Mutation trials on a minibinder against a 4'-phosphopantetheinyl transferase superfamily protein

The target was a 4'-phosphopantetheinyl transferase superfamily protein from Pleurocapsales.

Target sequence: MCRAKFSQLISIEQEIYCIEESQGRSLVDQPDLFSAYEKDYCQNKPTPSVSAAGLWCAKQAFIKAAIHLRLEKFNYLDLEIRHYPSGKPRVKLYGHLARQFKEQNIDLDVAIAHTKTLAVASVLLWQALPHNEMV

Starting binder sequence: DDDERAKLIALRKKLVKLYKKRFRRLRKRYRNATTPEEKAKILAKAKSDRAELMKGIKKLGKLFDLDVEDDDQ

The predicted pose of the binder on its target:
Amino acid sequence: MCRAKFSQLISIEQEIYCIEESQGRSLVDQPDLFSAYEKDYCQNKPTPSVSAAGLWCAKQAFIKAAIHLRLEKFNYLDLEIRHYPSGKPRVKLYGHLARQFKEQNIDLDVAIAHTKTLAVASVLLWQALPHNEMV
Amino acid sequence: DDDERAKLIALRKKLVKLYKKRFRRLRKRYRNATTPEEKAKILAKAKSDRAELMKGIKKLGKLFDLDVEDDDQ
Repeated sequence: MCRAKFSQLISIEQEIYCIEESQGRSLVDQPDLFSAYEKDYCQNKPTPSVSAAGLWCAKQAFIKAAIHLRLEKFNYLDLEIRHYPSGKPRVKLYGHLARQFKEQNIDLDVAIAHTKTLAVASVLLWQALPHNEMV
Repeated sequence: DDDERAKLIALRKKLVKLYKKRFRRLRKRYRNATTPEEKAKILAKAKSDRAELMKGIKKLGKLFDLDVEDDDQ
């Protein structure tokens, strides 16, 4: 059984994006913004441009939230927005980004919402601290 | 439209400020706790408040007619 640790909220950021359908469709097609998984996800949604704007908002909110961590340079493909079967969004990290988050004991929450004309995402970063090193 | 955005931003900022304050207080209590039982209660409260914050963020989206991913279940 893993020993529970106190996690503190170290950052919360939000991104809001005004959607136009052609603009969101263009986002989905860009090779350096979204993974193949993310593109397939959007293309299977009722309005792919809206879903793509949501993912973009999540990535932008993550970048803003992570600025406080002084991370090494990373790109959009180092983070991937996935979903649980319930539809709840989550973030999967790769490469140096994944390693840095693990080493610093950081996890995150993400929330995504949209209309036909607006996408919003929130990213929260939490850091678990060792029991005897909380100062 | 711009009024709606401003309202959403303002309410979210208020929610975030409230919870940042709560988590600061919980951290102080956790640091000062002297028994495993006290620490366990504080950890349970922190976990509950984290879930409630996420729920609050989703509810704000619903109040502004946003289609929330993972809504209603």

All structures and binding outcomes described here were computed predictions, not measurements.

Trial 1 made the mutation Y30T in helix 1 of the starting binder, the first parent, and the variant ranked far worse. The tyrosine had rested against target F6 and M134, whereas with threonine the model could not place the binder reliably. A short, branched side chain probably could not cover this nonpolar patch as the ring had. The parent was kept.

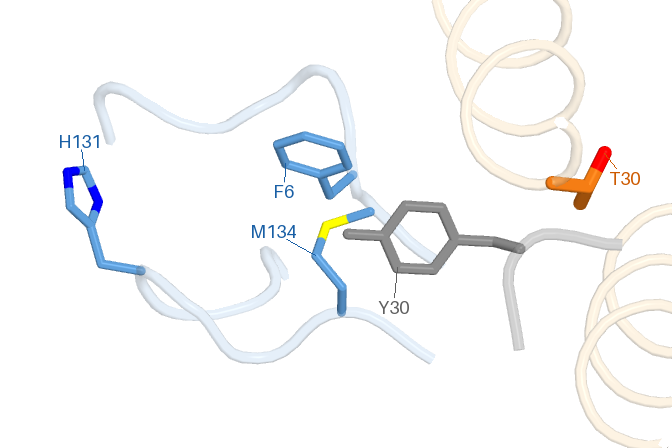
Binder mutation Y30T beside target F6, H131 and M134, with the old side chain in gray, the new one in orange and target residues in blue. The close-ups each come from a single predicted structure, whose polar contacts are dashed; the text follows the consensus of the predictions, so the two can differ.

Trial 2 introduced E69F in the binder's C-terminal loop and was predicted to be damaging. Glutamate had formed hydrogen bonds with target H83 and H114. Phenylalanine kept the backbone hydrogen bond to target I112 and lay against target I112, A113 and H114, but bonded to neither histidine, and binder D67 stopped packing against target H114. The ring's contacts apparently did not make up for these losses, and E69 stayed.

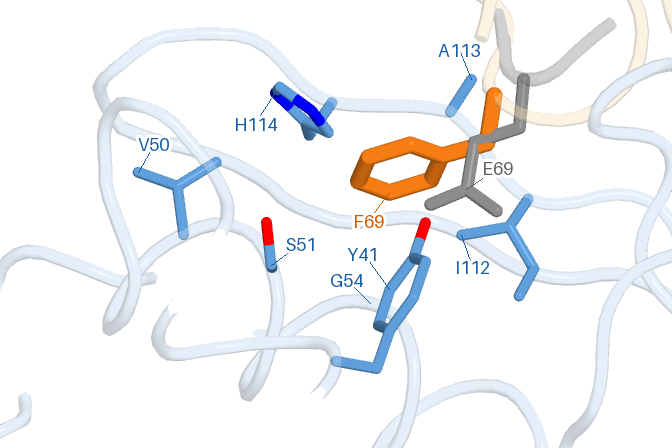
Binder mutation E69F with target Y41, V50, S51, G54, I112, A113 and H114.

In trial 3, V68D in the same loop made the design far less likely to bind, by the model. Valine had sat against target A113, and the aspartate variant had no dependable placement on the target. The likely cost was putting a carboxylate, which prefers water or a polar partner, against an alanine methyl group. The mutation was dropped.

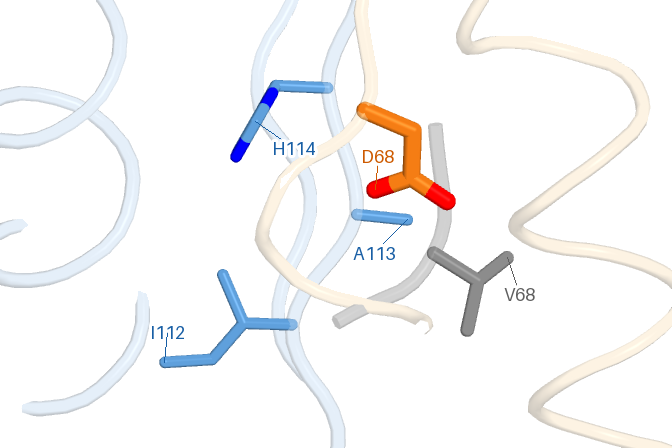
The V68D variant laid onto the parent's pose, with target I112, A113 and H114.

Trial 4 tested R12L in helix 1, which ranked far worse. Arginine had lain along target Q14 and hydrogen-bonded to both Q14 and S122 of the target. With leucine, the model reached no trustworthy arrangement of the complex. A leucine side chain cannot form such bonds, so this parent may have relied on them to hold its position. The starting design remained the parent.

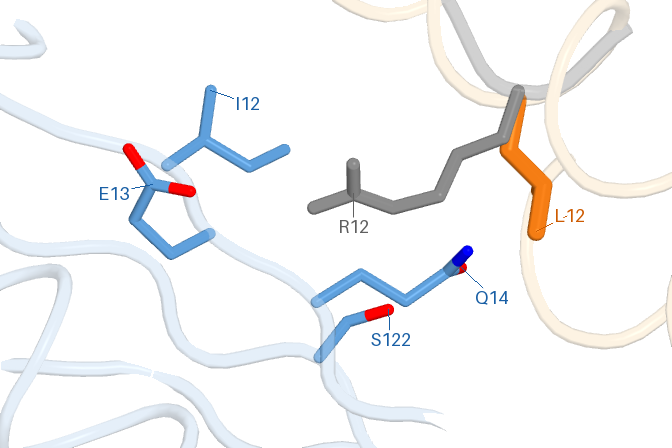
The R12L variant laid onto the parent's pose, with target I12, E13, Q14 and S122.

Trial 5 placed G61F in helix 2, and the design was predicted to bind far better. Glycine had made no consistent contact, while the new ring covered target strand residues A111, A113 and V120. Their small nonpolar side chains plausibly left a shallow hollow that a phenyl ring could fill. Binder K58 also gained contact with target A111, although binder R12 lost its hydrogen bond to target S122 and binder D67 its packing against target H114. The G61F variant became the parent.

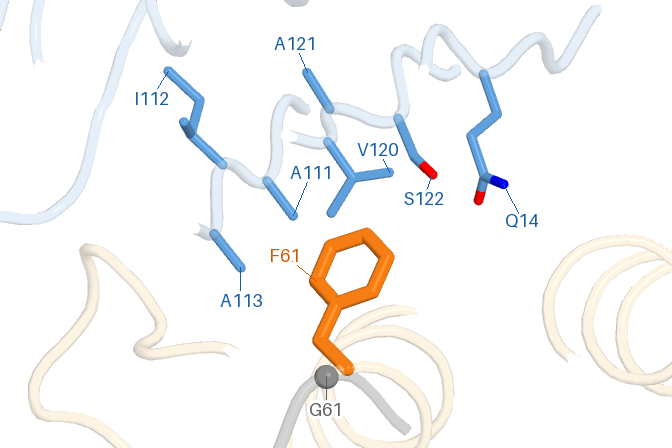
Binder mutation G61F with target Q14, A111 to A113 and V120 to S122.

Trial 6 added I57Y in helix 2 and ranked worse than the new parent. Isoleucine had touched target L124, and tyrosine reached target I12 and S122 as well. Elsewhere, binder K20 parted from target L9, binder K58 parted from target A111, and binder R27 lost its hydrogen bond to target Q8. The larger side chain may have shifted the helices on the target, so that local gains cost contacts farther away. I57 was retained.

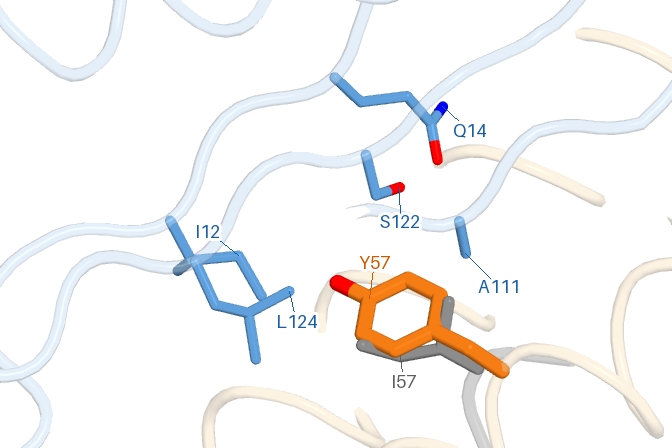
Binder mutation I57Y with target I12, Q14, A111, S122 and L124.

Trial 7 repeated R12L, now on the parent carrying F61, and it was predicted to be tolerated. Leucine lay against target Q14 as arginine had. Binder R31 gained a salt bridge to target E133 and binder I57 reached target S122, while binder K20 left target L9. The contrast with trial 4 suggested that F61 anchored the binder well enough to make the arginine dispensable. With the ranking about level, the parent was unchanged.

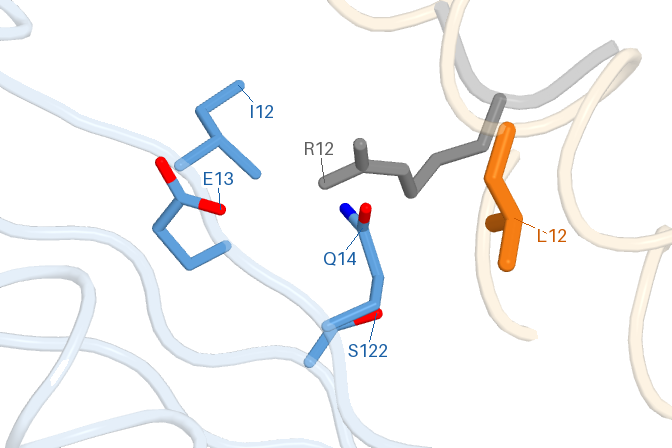
Binder mutation R12L with target I12, E13, Q14 and S122.

Trial 8, D65G in the C-terminal loop, ranked about the same as the parent. Both aspartate and glycine only grazed target T115, and a contact appeared elsewhere between binder I42 and target F6. The aspartate side chain seemed to contribute little to the interface. The mutation was not carried forward.

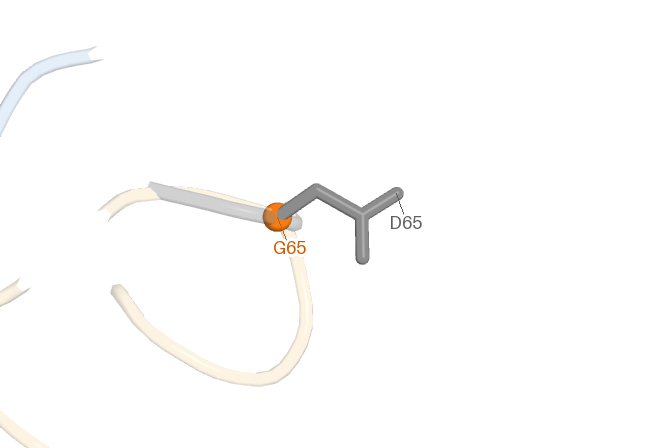
Binder mutation D65G, with no target residue near enough to be drawn.

In trial 9, R27K in helix 1 left the design about as likely to bind, by the model. Lysine preserved the hydrogen bond to target Q8 and the contacts with target F6 and L129, giving up only the packing against Q8. Both residues offer a long aliphatic stem ending in a hydrogen bond donor, which probably made them interchangeable here. The parent kept R27.

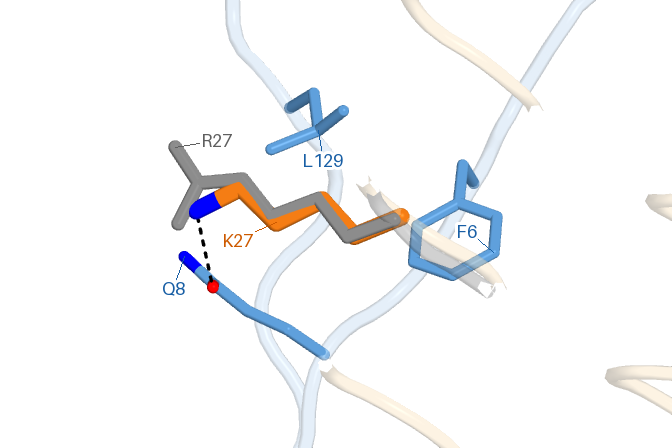
Binder mutation R27K with target F6, Q8 and L129.

Trial 10 put E69W in the loop, and the variant was predicted to bind about as well as the parent. Tryptophan lost the hydrogen bond to target H83 but kept one to target H114, along with the backbone pairing to target I112. It also spread over target Y41, S51, G54, L55 and P89. Unlike the phenylalanine of trial 2, tryptophan can donate a hydrogen bond, and this and its wider packing may have offset the loss, though the two trials had different parents. E69 stayed.

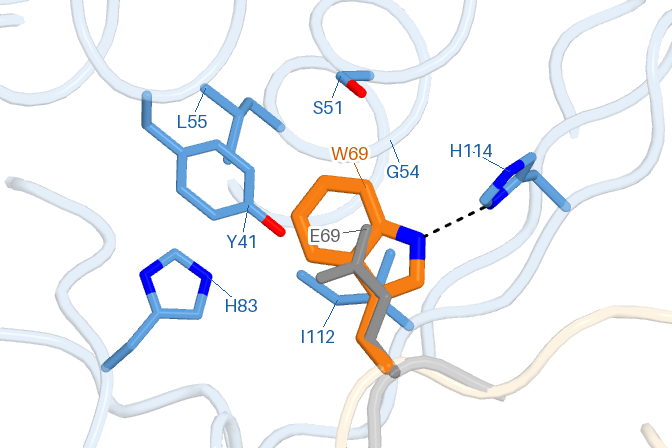
Binder mutation E69W with target Y41, S51, G54, L55, H83, I112 and H114.

Trial 11 made R50Q in helix 2, which was predicted to be damaging. Arginine had formed salt bridges with target D107 and D109 while leaning on target W126. Glutamine kept the tryptophan contact but had no charge to offer the aspartates. New contacts from binder M54 to target V110 and A111 apparently did not compensate, and the mutation was discarded.

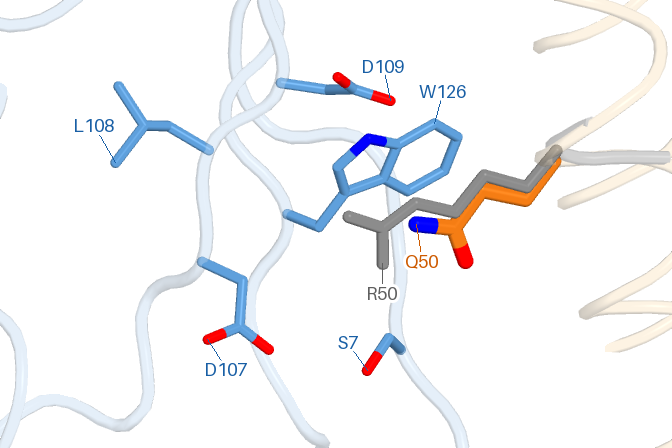
Binder mutation R50Q with target S7, D107, L108, D109 and W126.

Trial 12 tried R50I at the same position and ranked far worse. Isoleucine also touched target W126 without the salt bridges, but this time binder F23 and L53 came away from that tryptophan and binder I57 left target L124. Binder F23 and I57 instead met target L9 and I12, respectively, and binder K58 came close to the like charge of target K88. A branched, nonpolar residue beside the acidic pair seemed to upset the surrounding packing as well. R50 remained.

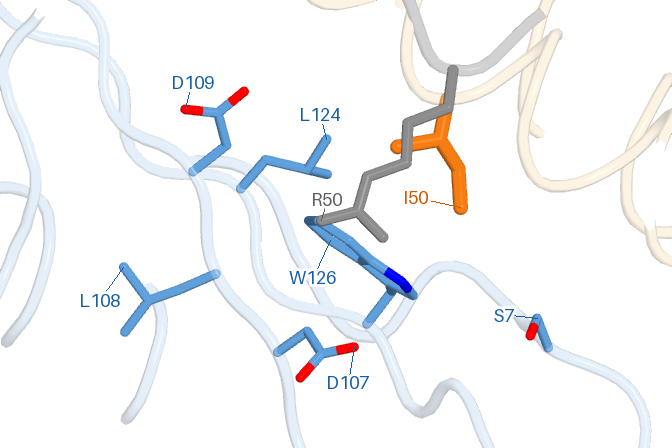
Binder mutation R50I with target S7, D107, L108, D109, L124 and W126.

With L66K in the loop, the design in trial 13 was less likely to bind, by the model. Leucine had nestled among target A113, H114, T115 and V120, whereas lysine found no lasting contact. Binder D67 lost its backbone hydrogen bond to target H114, and binder E69 its bond to target H83. New contacts included binder D65 against target T115 and a backbone bond from binder D71 to target K88. The charged lysine probably favored solvent and let the loop rearrange. The parent was kept.

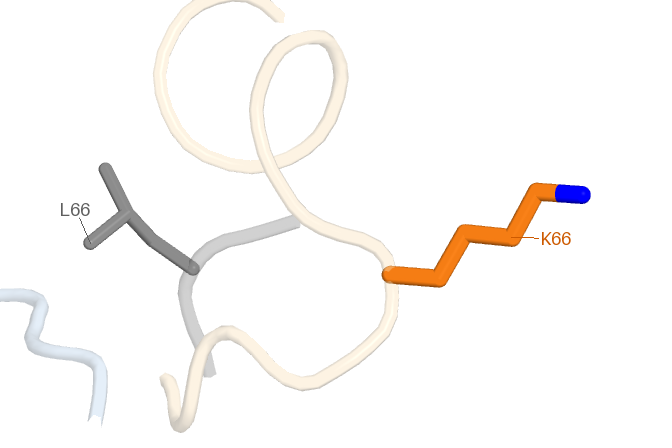
Binder mutation L66K, with the parent laid onto the variant's pose and no target residue near enough to be drawn.

Trial 14 introduced I57W in helix 2, and the variant was predicted to bind far worse. Tryptophan gave up isoleucine's contact with target L124, touching target I12 and S122 instead and hydrogen-bonding to the serine. As with tyrosine, binder K20 and K58 lost their respective contacts with target L9 and A111. The two aromatic variants together suggested limited room at this position, with the larger ring costing more despite its new hydrogen bond. I57 stayed in place.

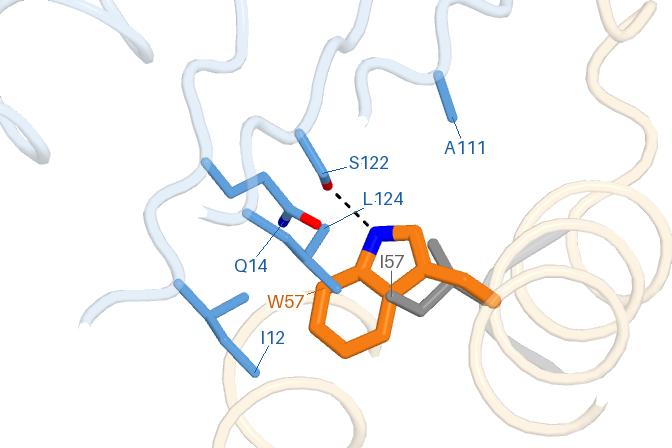
Binder mutation I57W with target I12, Q14, A111, S122 and L124.

Trial 15 tested A46L in helix 2, which was predicted to be tolerated. Leucine kept alanine's contact with target F6 and extended to target S7. Binder F23 gained target L9 and binder M54 gained target A111, while binder L53 lost target W126. There appeared to be room for a larger side chain but no net benefit from it, and the parent kept A46.

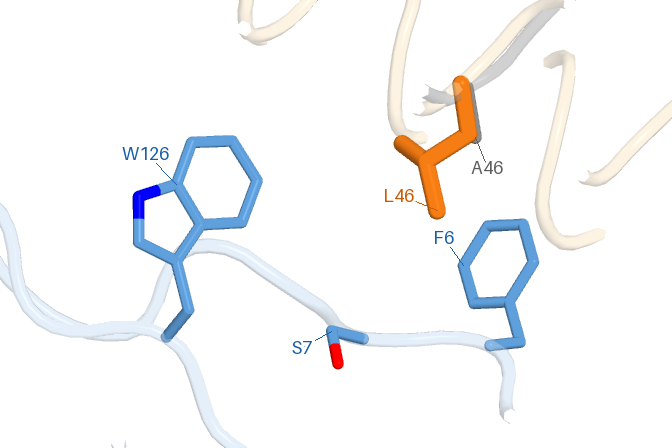
Binder mutation A46L with target F6, S7 and W126.

Trial 16 made V16G in helix 1 and ranked better. Valine had rested on target I12, which glycine scarcely reached, and binder R27 lost its hydrogen bond to target Q8. These contact changes did not explain the improvement, and glycine ordinarily makes a helix less stable. The mutation was carried forward.

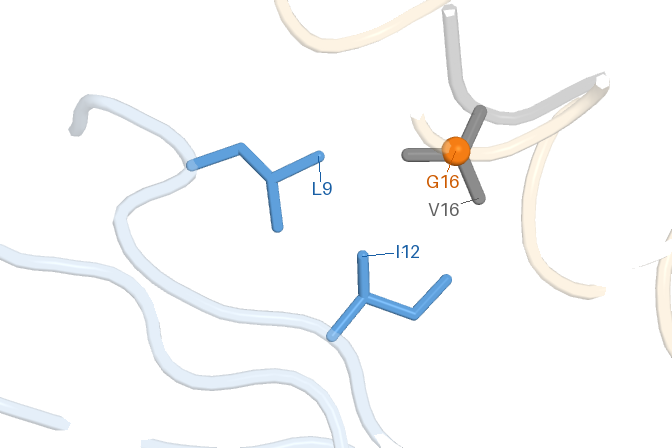
Binder mutation V16G with target L9 and I12.

The best design overall carried G61F and V16G. It ranked far better than the start, and its interface was predicted with confidence.

Final binder sequence: DDDERAKLIALRKKLGKLYKKRFRRLRKRYRNATTPEEKAKILAKAKSDRAELMKGIKKLFKLFDLDVEDDDQ

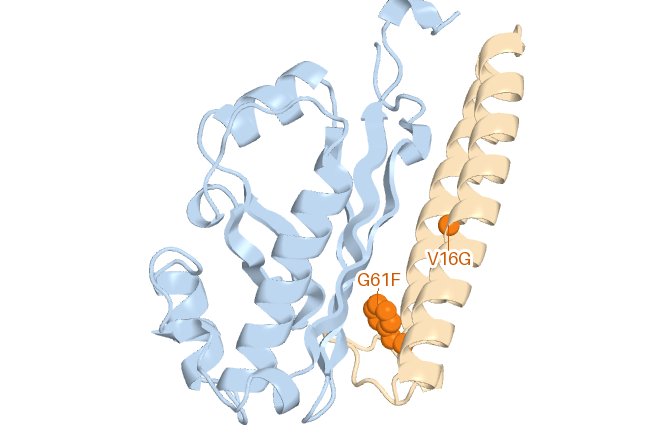
The whole final complex, with the target in pale blue, the binder in pale orange and the side chains that differ from the start as orange spheres.

Against this target, the predictions favored well-fitted nonpolar packing across the strands, supported by a matched charge. In binder helix 2, that meant phenylalanine at 61 over target A111, A113 and V120, isoleucine rather than a large aromatic at 57 against target L124, and arginine at 50 beside target D107, D109 and W126. In helix 1, they favored tyrosine over threonine at 30, next to target F6, and glycine over valine at 16 for reasons that remained unclear. In the binder's loop, they favored nonpolar L66 and V68, backbone pairing with target I112 and H114, and a residue at 69 able to hydrogen-bond to target H114.

With F61 present, the model accepted leucine at binder position 12, lysine at 27, leucine at 46 and glycine at 65, each tested singly. The changes to avoid, by the predictions, were a charge at 66 or 68, a bulky ring at 57, loss of the positive charge at 50, threonine at 30 and, at least in the starting design, phenylalanine at 69 or leucine at 12.